The target is a cell-wall binding lipoprotein from Sporosarcina.

Target sequence: MKKVLCVLFVFLLLTSCSRESEVTQQFTDLLVAVNEKEKQGNNFGRKLFEKEQKEQALFIETMELSQQQYQEVKRRVVAMKKSAHERALLLEKEESALRESKRAIDQMSEWVKQADVTNQLDEVVEEHDERSEIHEAFIMQYKKLLDSQAQLYTQLEDQSIREHELQKHVNVVNELIASCQRLLSEFNDATKEVNRLTARALKSLEQQ

Starting minibinder sequence: EKSKRELLREQFEAAVAEYEEKQAAATKEAEELAAEEDEEDAPLKLPMRPGFGFAAGLPSELLSGFFSEDD

All structures and binding outcomes here are computed rather than measured, so treat them as plausible guesses.

## Design 1: Y19F and L46I

What do Y19F in the binder's first helix and L46I in its long loop do together?

Prediction: The pair is computed to be neutral, so the starting design remains the current lead. Y19 has no stable partner, whereas F19 rests against the target's Q56 and I60. I46 keeps touching target residues E38 and R131 but trades N35 and V194 for T191.

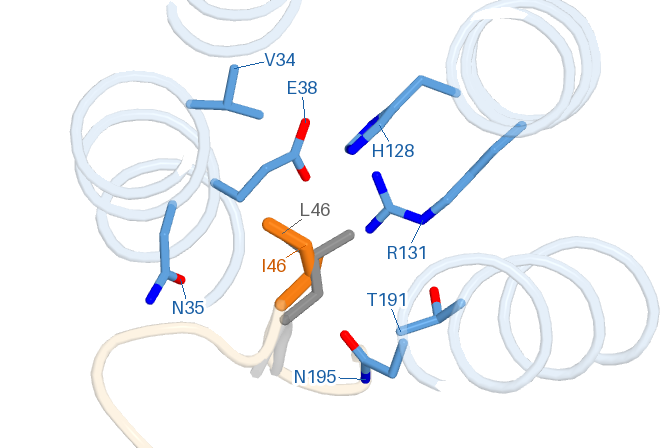
L46I near the target's N35, E38, R131 and T191, with the old side chain gray, the new one orange and target residues blue. Dashes in these pictures mark polar contacts in a single prediction; the text follows the consensus of the predictions, so the two can differ.

## Design 2: L46I

How does L46I fare alone?

Prediction: It is predicted to bind about as well as the current lead and is set aside. Isoleucine makes the same trade as before and preserves the backbone hydrogen bond to the target's N195. This site seems to accept either branched shape.

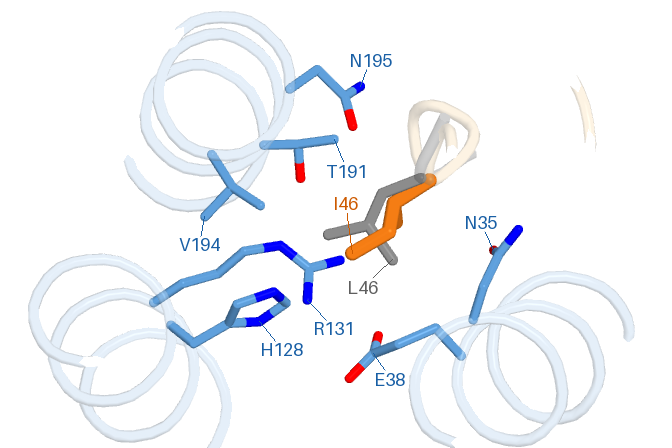
L46I among the target's N35, E38, R131, T191, V194 and N195.

## Design 3: Q23N

Does shortening an amide in the binder's first helix, with Q23N, matter?

Prediction: Computed binding is essentially unchanged, and the current lead stays. Q23 has no lasting contact here, and N23 only grazes the target's Q53, so there is probably little to gain or lose.

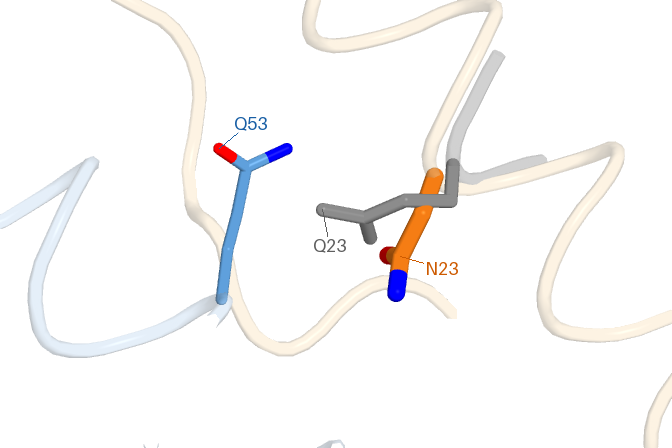
Q23N beside the target's Q53.

## Design 4: S60W

What if S60W puts a large ring on the binder's second helix?

Prediction: The change is computed to be neutral and is not kept. Serine hydrogen-bonds to the target's Q167, while tryptophan lies against Q167 and E163 without that bond. The binder's S64 also loses its backbone hydrogen bond to target E163. The extra packing may just offset the lost polar contacts.

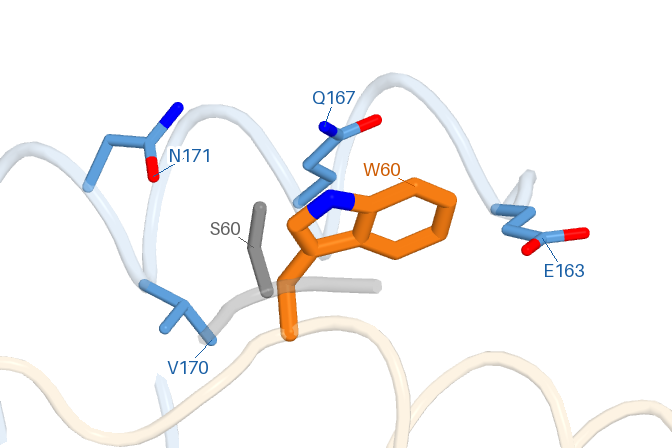
S60W near the target's E163, Q167 and V170.

## Design 5: F52Y and F54Y

What happens when F52Y and F54Y add hydroxyls to the binder's loop?

Prediction: This design is predicted to bind no better or worse, leaving the current lead in place. Y52 gains a hydrogen bond to the target's R87. Y54 gains one to target Q149 but loses touch with R87 and L145. The backbone bond to target Q181 moves from binder position 54 to 52, so contacts are partly just redistributed.

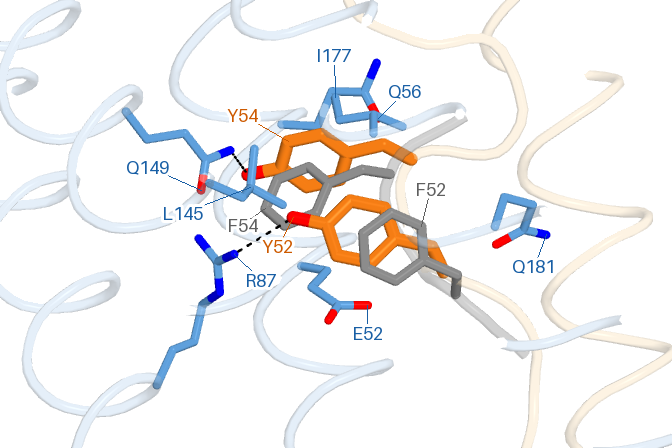
F52Y and F54Y with the target's R87, L145, Q149 and Q181.

## Design 6: M48F

How does an aromatic ring compare with the loop's methionine in M48F?

Prediction: The two come out level in predicted binding, and methionine stays. Both touch the target's N188, T191 and K192, so the ring finds no new partner on this polar patch.

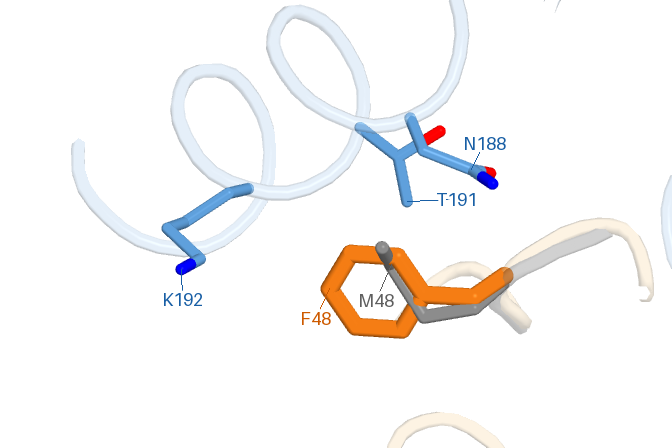
M48F against the target's N188, T191 and K192.

## Design 7: M48P and F66W

What comes of pairing M48P in the loop with F66W in the second helix?

Prediction: Together they are computed to be neutral, and neither is kept. P48 gives up methionine's contacts and makes a backbone hydrogen bond to the target's N42. The larger W66 keeps phenylalanine's partners and adds target T62, L65 and L166. A loss may cancel a gain, but the pair cannot show that.

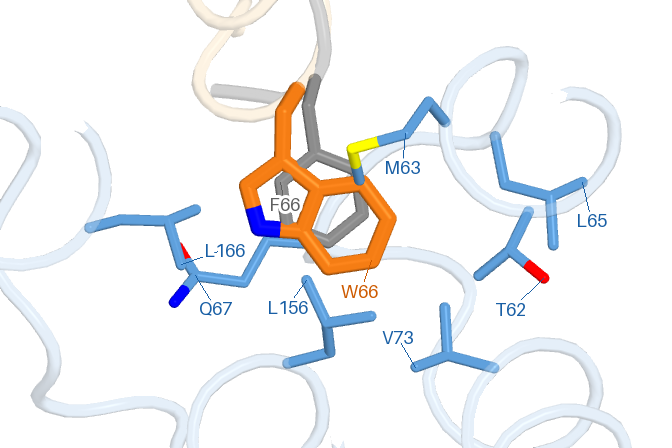
F66W among the target's T62, M63, L65, V73, L156 and L166.

## Design 8: L63F

Does L63F, in the binder's second helix, alter binding?

Prediction: No real difference is predicted, so leucine stays. Phenylalanine retains the target's M63, L166, Q167 and V170 and also reaches F59. This mostly nonpolar patch appears to have room for the ring without rewarding it.

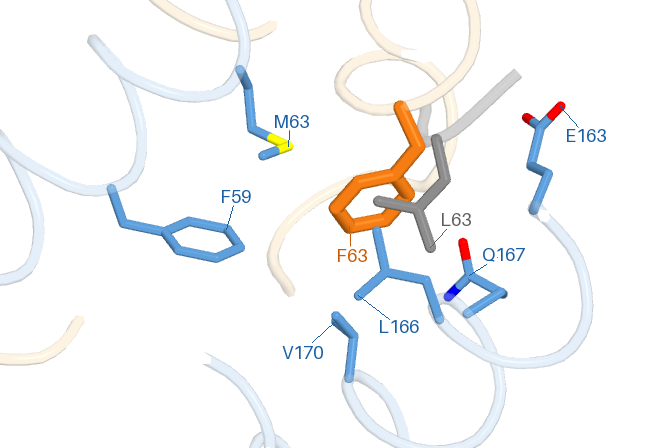
L63F with the target's F59, M63, L166, Q167 and V170.

## Design 9: L58I and G65Y

What about L58I in the loop together with G65Y in the second helix?

Prediction: This design is predicted to bind far better and becomes the current lead. L58 offers only a backbone hydrogen bond to the target's N174. I58 keeps it and settles against target F59, V170 and N174. Where G65 merely brushes the target's L65 and S66, Y65 leans on its E64.

The binder's first helix also engages further: F12 meets target M63, V16 meets target I60, and Q23 hydrogen-bonds to target Q56. Isoleucine's branching may suit the nonpolar surface, and replacing a flexible glycine may steady the second helix. Neither change is tested alone, so the credit belongs to the pair.

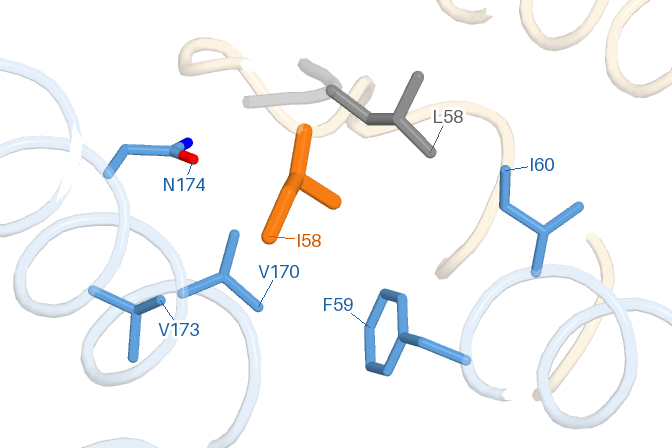
L58I near the target's F59, V170 and N174.

## Design 10: R9M

What does removing a charge from the first helix with R9M do?

Prediction: The change is computed to be unfavorable and is dropped. In the current lead, R9 forms a salt bridge with the target's E64. Methionine touches target I60, M63 and E64 but cannot pair charges, and the binder's F12 loses target M63 and E64. The salt bridge seems worth more than the new packing.

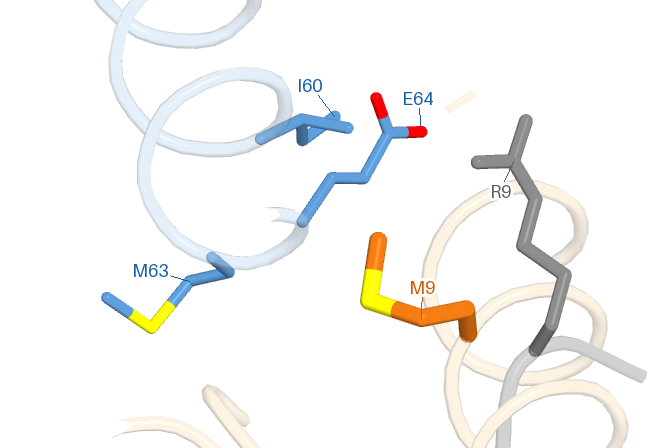
R9M by the target's I60, M63 and E64, with the old binder laid onto the new pose.

## Design 11: F54Y

How does F54Y behave on the current lead, with the binder's F52 left alone?

Prediction: It is computed to be favorable, making this the current lead. Tyrosine keeps most of the ring's contacts and the backbone bond to the target's Q181, while adding hydrogen bonds to target R87 and Q149. Its hydroxyl plausibly satisfies the polar side of this site.

In design 5, Y52 bonds to target R87 instead. That competition could explain the different outcome, though the rest of the binder has changed too.

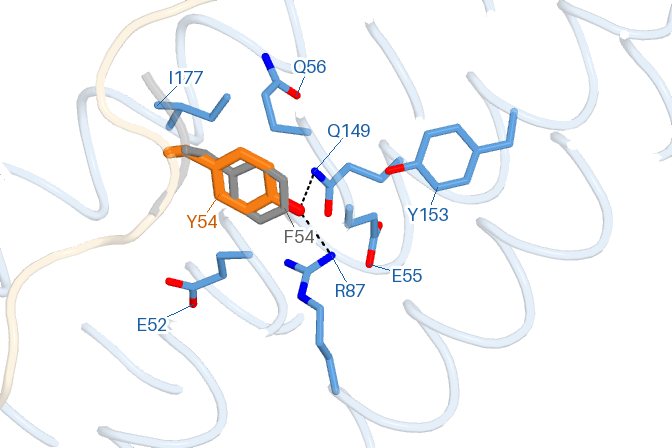
F54Y among the target's E52, Q56, R87, Q149 and I177.

## Design 12: L63W

What happens when L63W brings tryptophan into the second helix?

Prediction: The design is predicted to bind worse, so leucine remains. W63 keeps the target's L166, Q167 and V170 and adds E163, while the binder's Y54 loses target L145. These contacts do not clearly explain the drop. Since phenylalanine is tolerated on the starting design, tryptophan may simply be too bulky.

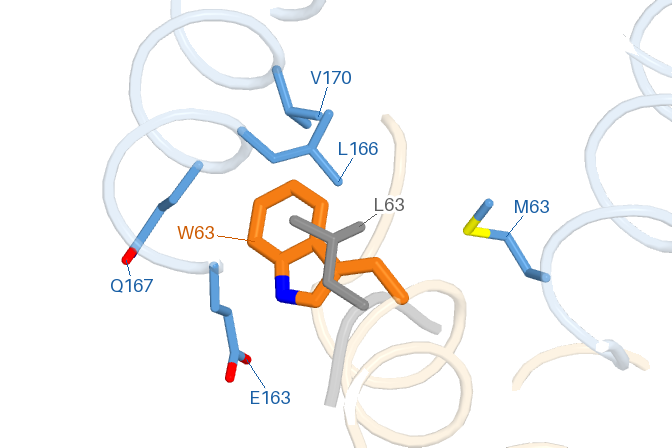
L63W near the target's E163, L166, Q167 and V170.

## Design 13: F66Y

Does adding a hydroxyl in the second helix, with F66Y, make a difference?

Prediction: Predicted binding holds steady, and the change is not kept. Y66 touches the same target residues as F66, plus L156, but loses the backbone hydrogen bond to target Q67. Its hydroxyl finds no hydrogen-bond partner on the target.

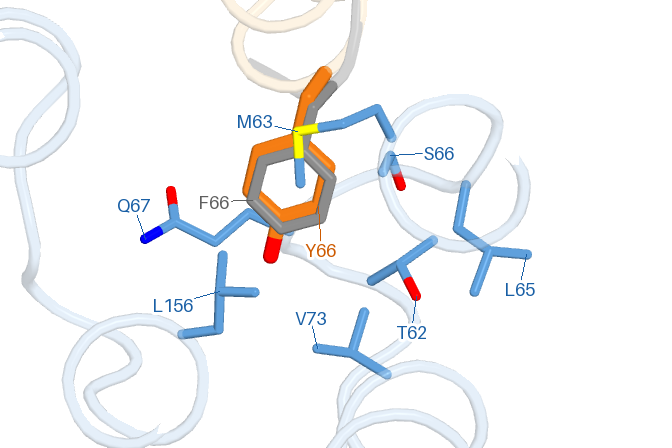
F66Y with the target's M63, L65, Q67, V73 and L156.

## Design 14: L44G and P47R

How does the binder's loop respond to L44G and P47R?

Prediction: The pair is computed to be neutral, and the current lead stands. G44 loses leucine's grip on the target's T28 and L31 and its backbone bond to N35. P47 rests on target K39 and N42, whereas R47 puts a positive charge near that lysine. The contacts do not explain why this costs so little; perhaps this stretch contributes only modestly.

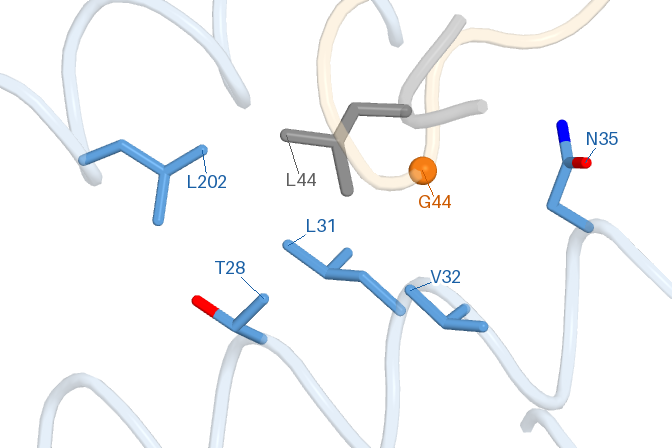
L44G beside the target's T28, L31, V32 and N35.

## Design 15: R9V

What does a small, branched side chain do in R9V?

Prediction: This design is predicted to bind far worse and is discarded. Valine still touches the target's E64, but the salt bridge is gone. As with R9M, the binder's F12 loses target M63 and E64, and now its V16 loses target I60 too. Both results point to the value of the charge pair, and valine's short reach and weaker helix preference may add to the cost.

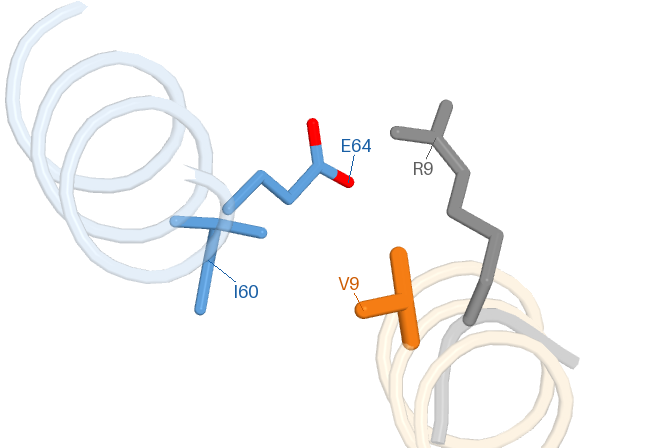
R9V by the target's I60 and E64, with the old binder laid onto the new pose.

## Design 16: F52L and S64R

What follows from F52L in the loop plus S64R in the second helix?

Prediction: The design is predicted to bind much like the current lead, which stays. L52 exchanges the target's E52 and L145 for F138 and L184, remaining in a largely hydrophobic site. R64 loses serine's hydrogen bond to target E163 and only skims that residue despite their opposite charges.

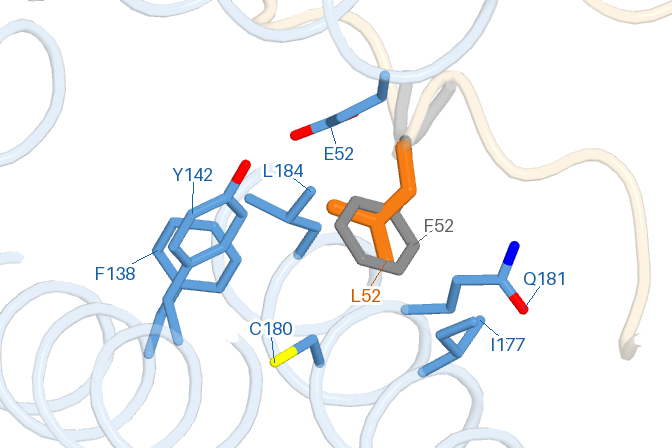
F52L among the target's F138, Y142, I177, C180 and L184.

## The overall best design

The best design carries F54Y, L58I and G65Y. It is predicted to bind far better than the start, with a confidently modelled interface.

Final sequence: EKSKRELLREQFEAAVAEYEEKQAAATKEAEELAAEEDEEDAPLKLPMRPGFGYAAGIPSELLSYFFSEDD

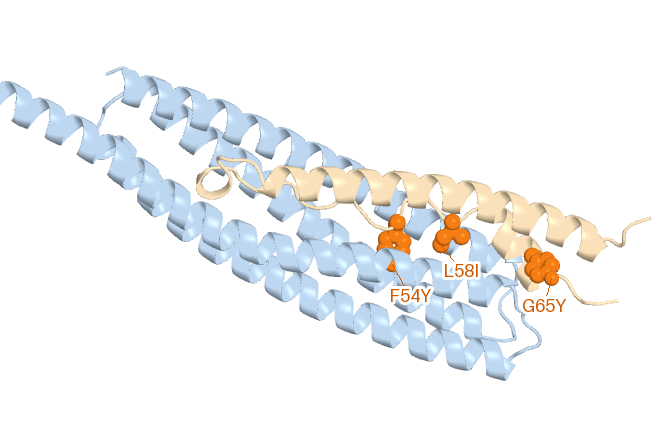
The whole final complex, with the target pale blue, the binder pale orange and side chains that differ from the start as orange spheres.

## What this target wants

The predictions favor a long binder loop lying along the target's helices, supported by a helix on either side. In the loop, they favor tyrosine at 54, hydrogen-bonded to the target's R87 and Q149, beside a hydrophobic residue at binder position 52. Isoleucine at 58 and tyrosine at 65 are favored as a pair, the first against target F59 and V170 and the second against target E64.

On the first helix, the predictions favor arginine at 9, paired with the target's E64, with the binder's F12 and V16 covering target M63 and I60. On the second, a medium-sized hydrophobic side chain suits position 63 and an aromatic ring suits 66. The binder's R49, salt-bridged to target E94, and its F67 also sit in the modelled interface, though neither is varied here.

The changes to avoid are swapping the binder's R9 for a nonpolar residue and placing tryptophan at its position 63. Larger rings at binder positions 48 and 60 bring no predicted benefit, so added bulk alone is a poor guide on this target.